A tryptophan in one of the target's helices stands out at this site, surrounded by aromatic, leucine and proline side chains from the antibody's heavy chain. The target is a RelE/ParE family toxin of a type II toxin-antitoxin system from Gammaproteobacteria, and the binder is an antibody Fv.

Target sequence: MKNVKFYLRGHARTDIAKIRQYTIKEWGHNQWDKYKVALFKKLQSLANNPHMGANIEEVSSNAFRFPINNHVIYYAKREDTIVFVGV

Starting Fv: VH: QVQLVQSGGEVKKPGASVKVSCKASGYLSTNVFISWVRQAPGQGLEWMGWILVDNGKTKYAQKVQGRVSMTIDTHTSTANMELRSLRSDDTAVYYCAKGYPPNPFDDRKQKDNVWGQGTTVTVSS VL: DVVMTQSPLSLPVTLGQPASISCRSSQSLENKFFGSGLSWFQQRPGQSPRRLIYKVSNRSSGVPDRFSGSGSGTDFTLKISRVEAEDVGVYYCMQSTQSPWTFGGGTKVEIK

A model of the two together, with the target as the first chain:
């Protein structure tokens, strides 16, 4: 069984960079490594099972959102990949 | 749940140093910090700093910067706080506390916050 | 440094009645990704502090559900829905959104 490929675009990329920058500054690289593992496991789970998130019908039948703690992960299904557009 | 047991109270003269220990009753996870908070008689709580267990990184409050050292001995699961060049206004109860750095993706462990019983340090002439 | 201001400084309460404590920060404690680093602590007479609430509204382990936190930005509140005798003590808010971590001055809760 293969993991669905995913990509980070736009706000998803910059949001993750902000989390990384803050975490490394405050706690160090090892703490970010732990957070990154947790984050990417979640992203891969959503990519493998897009319907875990709620469809955003007003945008498209292929647009989804998934709440996590204090923000929402936004993603879109394309052919055989998933594109994360917000974190 | 891990418990924190601190060393006994101490009486010191101005200019001396004190080391307060904080021993965990079990394994200290590498994803925790130990913070130190003090409370002068009849006063509120004052944060002194923290130390990360995994890499020994510290942050100190400016008021004690240069006089304080925080360390972790992972073999004994013991955090130590040393305060040098003591003044009478360092008289306080010193607490250690265990907590977790905030995790934006998984906050389940943040429910846990454990405090030691406190160590009274008296600085008098 | 972020200054944390509590009110009231002294709060006489009646057993079984609600109580409310306010905490204001000199700067916004909002953080999109980590939440607001606002905690509430209780210190009973002669005891160590214990954390009641973290990230504004989350109860720590073992904290009764009569304690609740709310607020955003710079304004935060701790509520006790029905005060019990064991709730006597001093309550502190603390911000950990930025270093140095800073405490409020405390609110002494005592029975009328």
């Amino acid at each position: 069984m293969k993991n669905v490929k995913f990509y980070l675009r736009g706000h998803a990329r910059t949001d993750i960079a902000k989390i990384r920058q803050y975490t490394i500054k405050e706690w160090g690289h090892n703490q970010w490594d732990k957070y990154k593992v947790a984050l990417f496991k979640k992203l891969q789970s959503l990519a493998n099972n897009p319907h875990m998130g709620a469809n955003i019908e007003e945008v498209s039948s292929n647009a989804f959102r998934f709440p996590i703690n204090n923000h929402v992960i936004y993603y879109a299904k394309r052919e055989d990949t998933i594109v994360f557009v917000g974190v | 749940q891990v418990q924190l047991v601190q060393s006994g109270g101490e009486v010191k003269k101005p200019g001396a140093s004190v080391k307060v220990s904080c021993k965990a009753s079990g394994y200290l996870s590498t994803n925790v910090f130990i913070s130190w908070v003090r409370q002068a008689p009849g006063q509120g709580l004052e944060w002194m700093g923290w130390i990360l267990v995994d890499n020994g990184k510290t942050k100190y409050a400016q008021k004690v910067q240069g006089r304080v050292s925080m360390t972790i001995d992972t073999h004994t699961s013991t955090a130590n706080m040393e305060l040098r060049s003591l003044r009478s206004d360092d008289t306080a109860v010193y607490y250690c506390a265990k907590g977790y750095p905030p995790n934006p993706f998984d906050d389940r462990k943040q429910k846990d916050n454990v405090w030691g019983q406190g160590t009274t340090v008296t600085v008098s002439s | 440094d972020v200054v944390m201001t509590q009110s009231p400084l002294s709060l006489p309460v009646t057993l079984g009645q609600p109580a409310s404590i306010s905490c204001r920060s000199s700067q916004s404690l909002e953080n999109k990704f980590f939440g607001s680093g606002l905690s509430w602590f209780q210190q009973r007479p002669g005891q160590s502090p214990r954390r009641l609430i973290y990230k504004v509204s989350n109860r720590s382990s073992g904290v009764p559900d009569r304690f609740s936190g709310s607020g955003s930005g710079t304004d935060f509140t701790l509520k006790i829905s029905r005060v019990e005798a064991e709730d006597v003590g001093v309550y502190y808010c603390m911000q950990s959104t930025q270093s140095p971590w800073t405490f409020g001055g405390g609110t002494k809760v005592e029975i009328k």

Binder residues carry H: for the heavy chain or L: for the light chain, and target residues have no prefix. Numbering is sequential along each chain. All structures and binding outcomes here are computed predictions, unsupported by experimental measurement. Each variant is made from and compared with the incumbent, the best design so far.

## Variant 1: L:Phe33

Swapping L:phenylalanine 33 to leucine in CDR-L1 leaves predicted affinity about the same. The phenyl ring lies against Asp15, Lys18, Ile19 and His71. Leucine keeps Lys18 and Ile19 and makes a backbone hydrogen bond to His71, while H:Pro104 gains contact with Ile19. These gains may offset the loss of Asp15, which also gives up its salt bridge to L:Lys32. The starting design remains the incumbent.

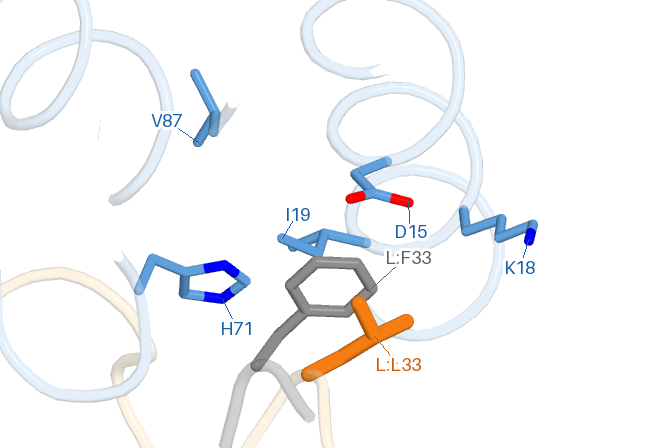
L:phenylalanine 33 (gray) to leucine (orange), with target residues Asp15, Lys18, Ile19, His71 and Val87 in blue. Dashes in these pictures mark polar contacts in a single prediction; the discussion ignores those that don't recur across predictions.

## Variant 2: H:Phe33

In CDR-H1, H:phenylalanine 33 to tyrosine is computed to be neutral and is not kept. Either ring rests against Trp27, and the added hydroxyl finds no evident partner. A new hydrogen bond from nearby H:Asn31 to Lys34 apparently adds little.

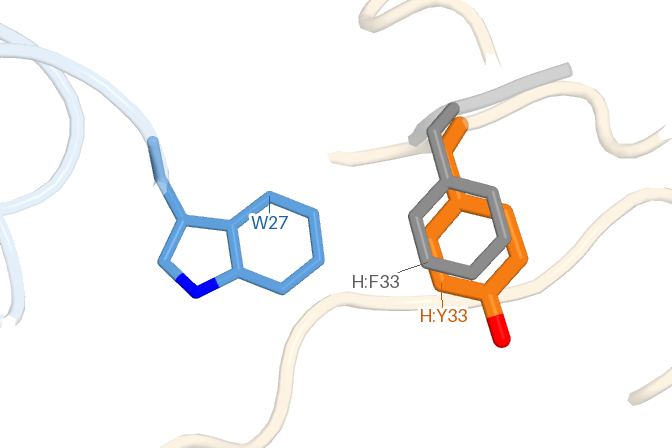
H:phenylalanine 33 to tyrosine, beside Trp27.

## Variant 3: H:Asn103

Predicted affinity is essentially unchanged by H:asparagine 103 to aspartate in CDR-H3, so the incumbent stands. The similarly shaped side chains both contact Tyr35. The variant adds a hydrogen bond to Asn69, but through its backbone, which suggests that the new charge goes unused.

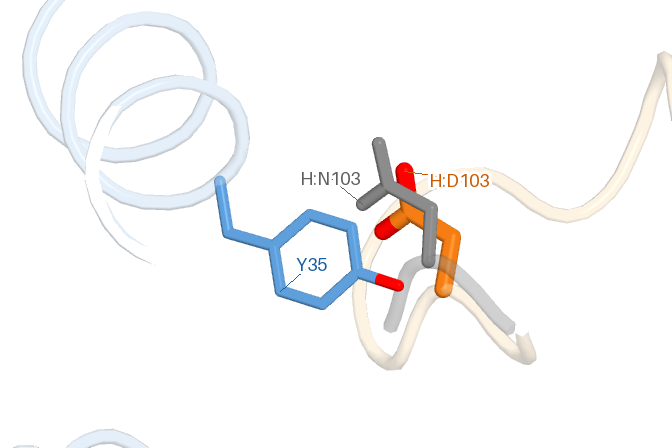
H:asparagine 103 to aspartate, with Tyr35.

## Variant 4: H:Asn31

The CDR-H1 swap of H:asparagine 31 to phenylalanine is expected to have little effect on affinity and is set aside. The ring lies along Lys34, as the amide does, while H:Phe33 loses contact with Trp27. The larger hydrophobic surface reaches no new target residue.

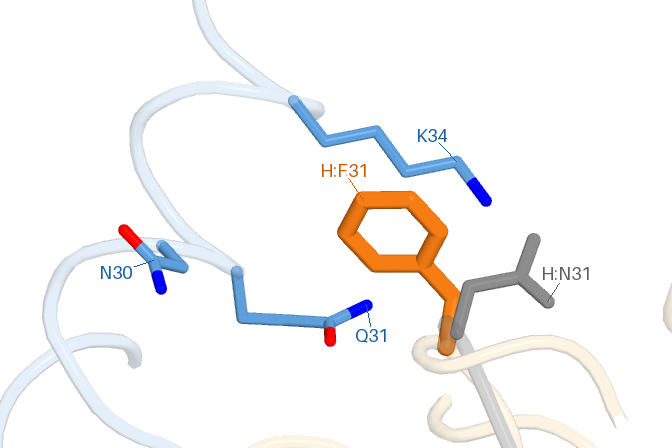
H:asparagine 31 to phenylalanine, near Asn30, Gln31 and Lys34.

## Variant 5: L:Lys55

With L:lysine 55 to glutamine in CDR-L2, predicted affinity stays level. Lysine only grazes Asn70, whereas glutamine hydrogen-bonds to it, and H:Phe105 gains contact with Val87. A bond between these amides may do little more than replace bonds to water. Lysine is retained.

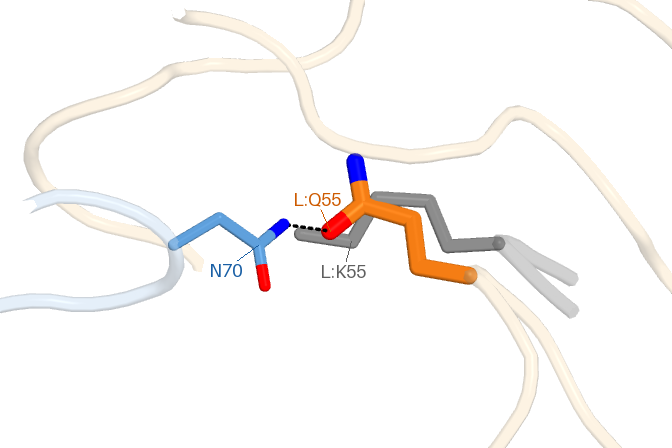
L:lysine 55 to glutamine, next to Asn70.

## Variant 6: L:Phe33

Swapping L:phenylalanine 33 to tryptophan is expected to enhance affinity greatly, and this variant becomes the incumbent. The indole preserves the CDR-L1 contacts with Asp15, Lys18, Ile19 and His71 and adds a hydrogen bond to the Val87 backbone. Since leucine and phenylalanine fare alike, the benefit plausibly comes from what both lack: a broader ring system with an NH donor.

The heavy chain also adjusts. H:Lys57 trades hydrogen bonds to the Lys25 and Glu26 backbone for contact with Trp27 and Gly28, H:Lys59 bonds to the Lys25 backbone, and H:Asn31 leaves Lys34.

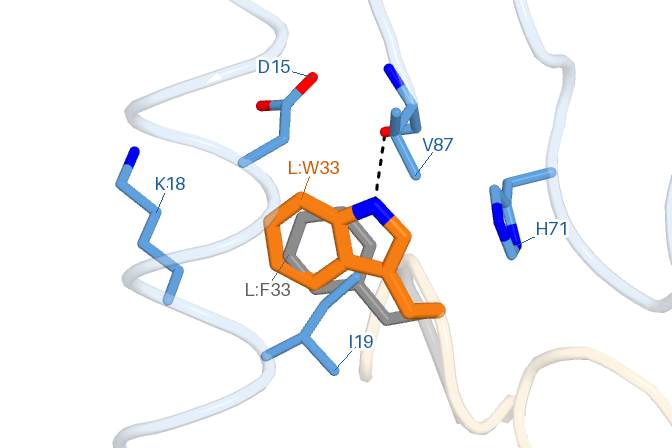
L:phenylalanine 33 to tryptophan, among Asp15, Lys18, Ile19, His71 and Val87.

## Variant 7: L:Gly35

Predicted affinity is much lower with L:glycine 35 to asparagine in CDR-L1, and the swap is dropped. Glycine hardly reaches Asn70, while asparagine sits against it and forms a hydrogen bond. L:Lys32 also gains a salt bridge to Asp15. Elsewhere, H:Lys59 loses its bonds to the Lys25 and Glu26 backbone, and H:Lys57 shifts from Gly28 to Lys25. The local gains do not explain the result; the loop may need a backbone shape that glycine adopts most easily.

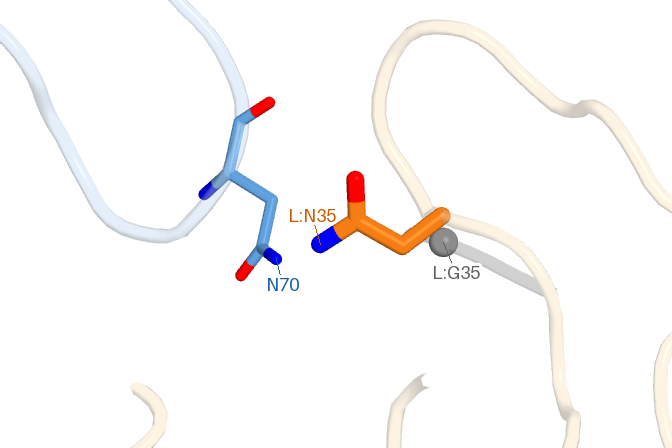
L:glycine 35 to asparagine, with Asn70.

## Variant 8: L:Gly35

The variant carrying L:glycine 35 to arginine is expected to be a far weaker binder, so glycine stays. Arginine makes fuller contact with Asn70, but H:Lys57 and H:Lys59 rearrange just as they do with asparagine. A shared penalty from such different side chains suggests that losing glycine is itself the problem, perhaps because it alters how the Fv sits on the target.

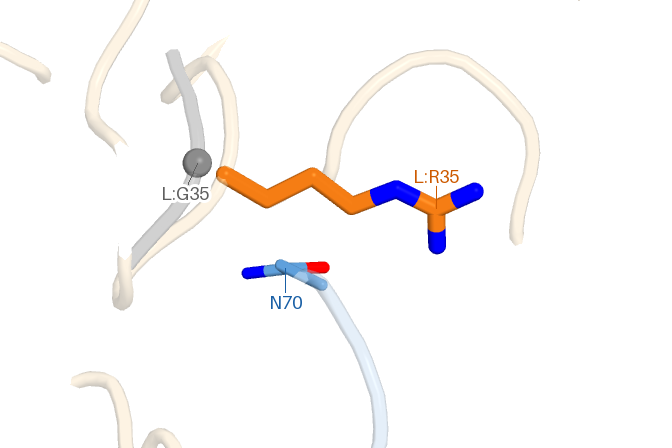
L:glycine 35 to arginine, beside Asn70.

## Variant 9: H:Asn103

Changing H:asparagine 103 to tryptophan is computed to be about neutral and is not carried forward. In the incumbent, this CDR-H3 residue touches Tyr35 and bonds through its backbone to Asn69. Tryptophan spreads across Lys34, Tyr35 and Ala38, but that bond disappears, as does the salt bridge from H:Lys59 to Glu26. Added burial may simply balance the polar losses.

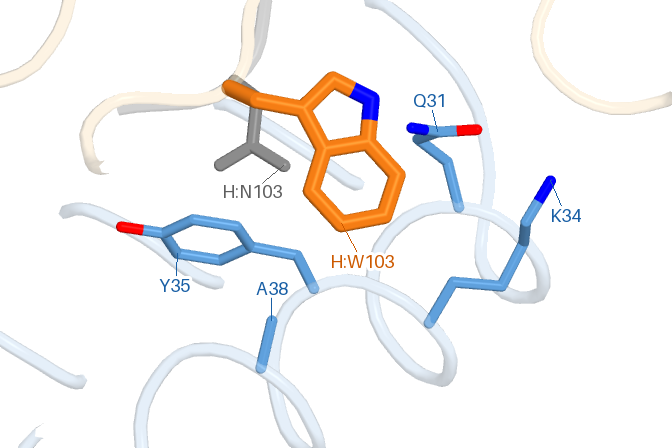
H:asparagine 103 to tryptophan, with Gln31, Lys34, Tyr35 and Ala38.

## Variant 10: H:Trp50

In CDR-H2, H:tryptophan 50 to glutamine leaves predicted affinity roughly where it is, and the incumbent holds. The indole lies against Trp27, which glutamine scarcely reaches. This aromatic pairing appears dispensable, possibly because other binder residues still surround Trp27.

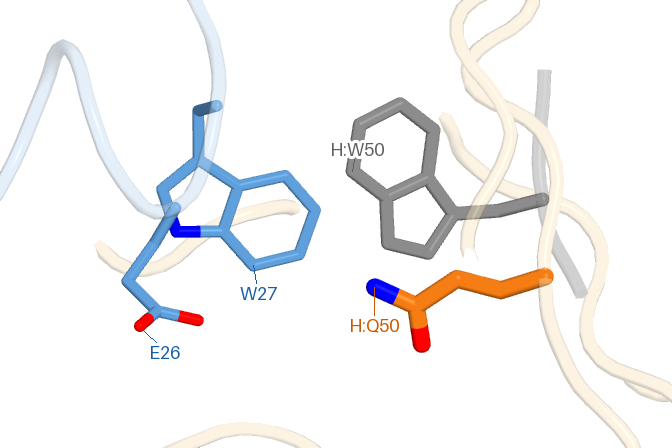
H:tryptophan 50 to glutamine, near Glu26 and Trp27.

## Variant 11: H:Pro101

The CDR-H3 swap of H:proline 101 to glycine is expected to reduce affinity sharply and is discarded. Proline fits against Trp27 and Gln31, whereas glycine loses both and only brushes Tyr35. L:Trp101 also parts from Trp27, and H:Lys59 loses its bond to the Glu26 backbone. The proline ring probably supplies both a nonpolar surface and the stiffness that keeps the loop in shape.

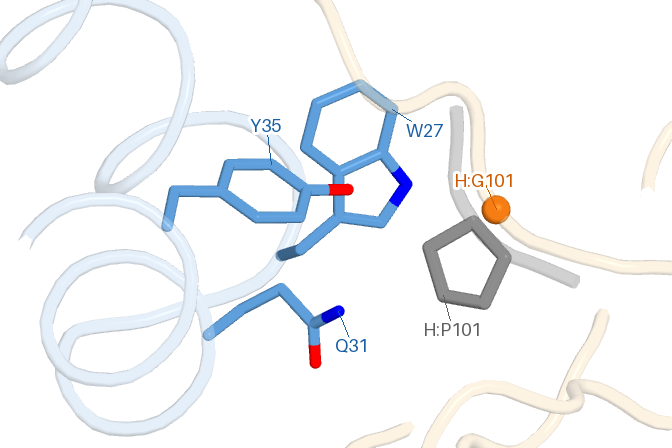
H:proline 101 to glycine, with Trp27, Gln31 and Tyr35.

## Variant 12: L:Phe34

Swapping L:phenylalanine 34 to methionine in CDR-L1 is computed to be strongly unfavorable, so phenylalanine remains. Its ring spans Ile19, Tyr22 and Tyr35, of which methionine keeps only Tyr22. The salt bridge from H:Asp54 to Lys34 is among the losses elsewhere. New hydrogen bonds, including those from the CDR-L1 backbone to Asn70 and His71, evidently do not compensate. A flat ring likely fills this largely aromatic patch better than a flexible chain.

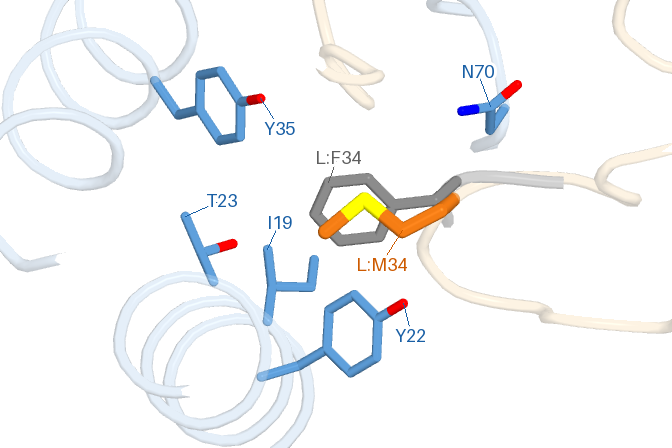
L:phenylalanine 34 to methionine, among Ile19, Tyr22, Thr23, Tyr35 and Asn70.

## Variant 13: H:Asn55

Predicted affinity is higher with H:asparagine 55 to aspartate in CDR-H2, and the swap joins L:Trp33 in a new incumbent. Asparagine makes only marginal contact with Asn30, while aspartate settles against it and forms a hydrogen bond. Neighboring H:Asp54 also gains close contact with Lys34. The carboxylate is plausibly a better acceptor for the Asn30 amide, and it needs no extra room.

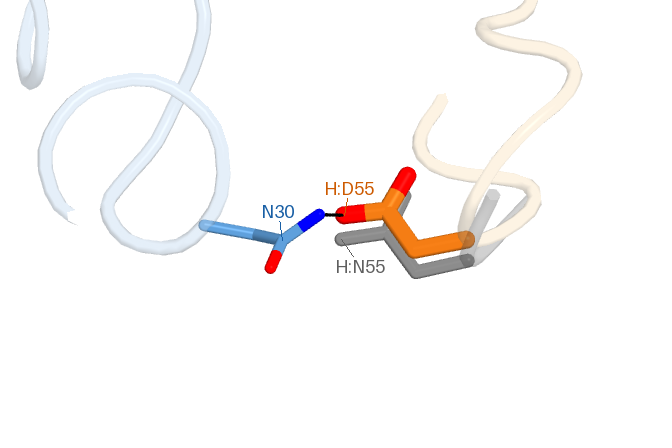
H:asparagine 55 to aspartate, next to Asn30.

## Variant 14: L:Asn31

The variant with L:asparagine 31 to proline is expected to be a weaker binder and is not adopted. Proline turns a glancing contact with Tyr22 into a close one, but L:Phe34 loses Tyr35. The constrained backbone may reshape CDR-L1 enough to displace that phenylalanine, consistent with the lost Tyr35 contact in the methionine variant.

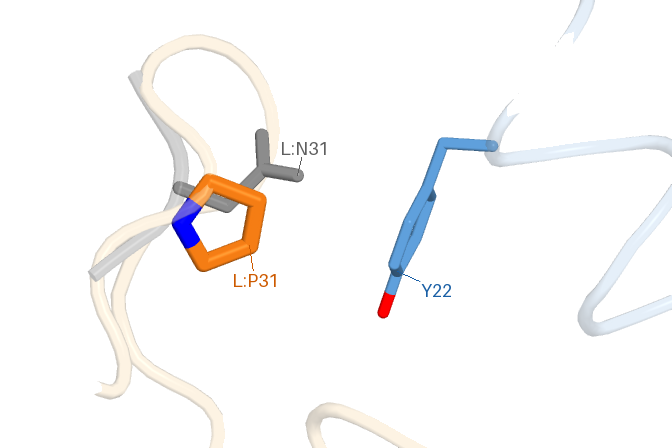
L:asparagine 31 to proline, beside Tyr22.

## Variant 15: H:Asp107

In CDR-H3, H:aspartate 107 to serine makes no appreciable difference to predicted affinity, and aspartate stays. Aspartate rests against Asn69, whereas serine hydrogen-bonds to it, and H:Phe105 gains contact with Ile19. Either small polar residue seems adequate beside this target loop.

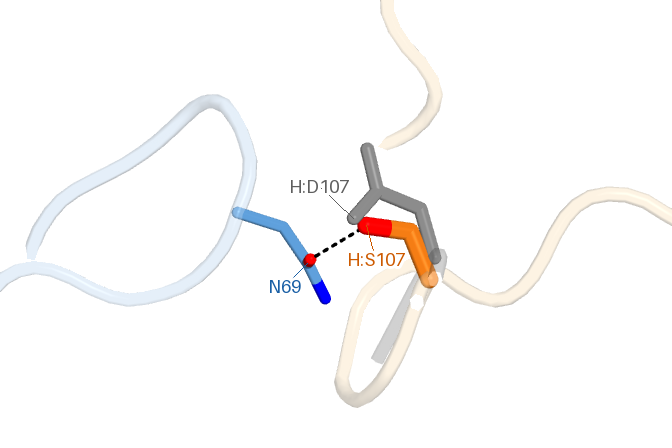
H:aspartate 107 to serine, with Asn69.

## The final design

The best design overall is variant 13, which combines L:phenylalanine 33 to tryptophan with H:asparagine 55 to aspartate. It is expected to be a far stronger binder than the starting Fv, and its interface is predicted with confidence.

Final Fv: VH: QVQLVQSGGEVKKPGASVKVSCKASGYLSTNVFISWVRQAPGQGLEWMGWILVDDGKTKYAQKVQGRVSMTIDTHTSTANMELRSLRSDDTAVYYCAKGYPPNPFDDRKQKDNVWGQGTTVTVSS VL: DVVMTQSPLSLPVTLGQPASISCRSSQSLENKWFGSGLSWFQQRPGQSPRRLIYKVSNRSSGVPDRFSGSGSGTDFTLKISRVEAEDVGVYYCMQSTQSPWTFGGGTKVEIK

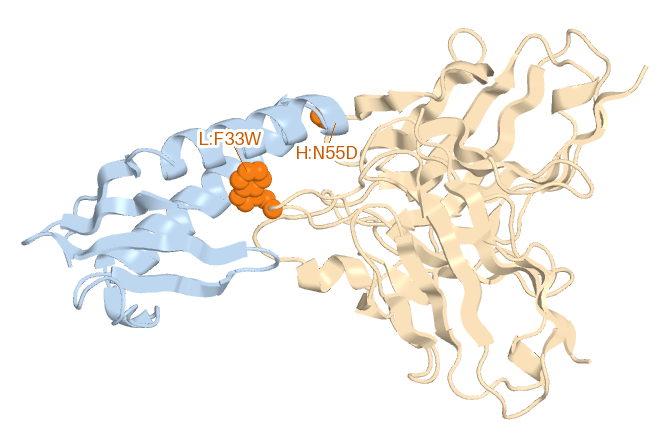
The final complex, with the target in pale blue, the binder in pale orange and the side chains that differ from the start as orange spheres.

## What the target wants

The predictions favor large aromatic side chains in CDR-L1. L:Trp33 covers Asp15, Lys18, Ile19 and His71 while donating a hydrogen bond to the Val87 backbone, and L:Phe34 bridges Ile19, Tyr22 and Tyr35. In the heavy chain, they favor rigid H:Pro101 against Trp27 and Gln31, and a small acidic acceptor, H:Asp55, at Asn30. H:Phe105 against Tyr35, Leu39, Ile68 and His71, and H:Asp54 paired with Lys34, also belong to the modelled interface, although no swap tests them.

The swaps tried at H:Asn31, H:Phe33, H:Trp50, H:Asn103, H:Asp107 and L:Lys55 are tolerated without predicted gain. The predictions argue against adding a side chain at L:Gly35, putting proline at L:Asn31, or giving up the rings of H:Pro101 and L:Phe34. An extra contact with Asn69 or Asn70 is not enough to raise predicted affinity in any variant, so it should not come at the expense of aromatic contacts or loop shape.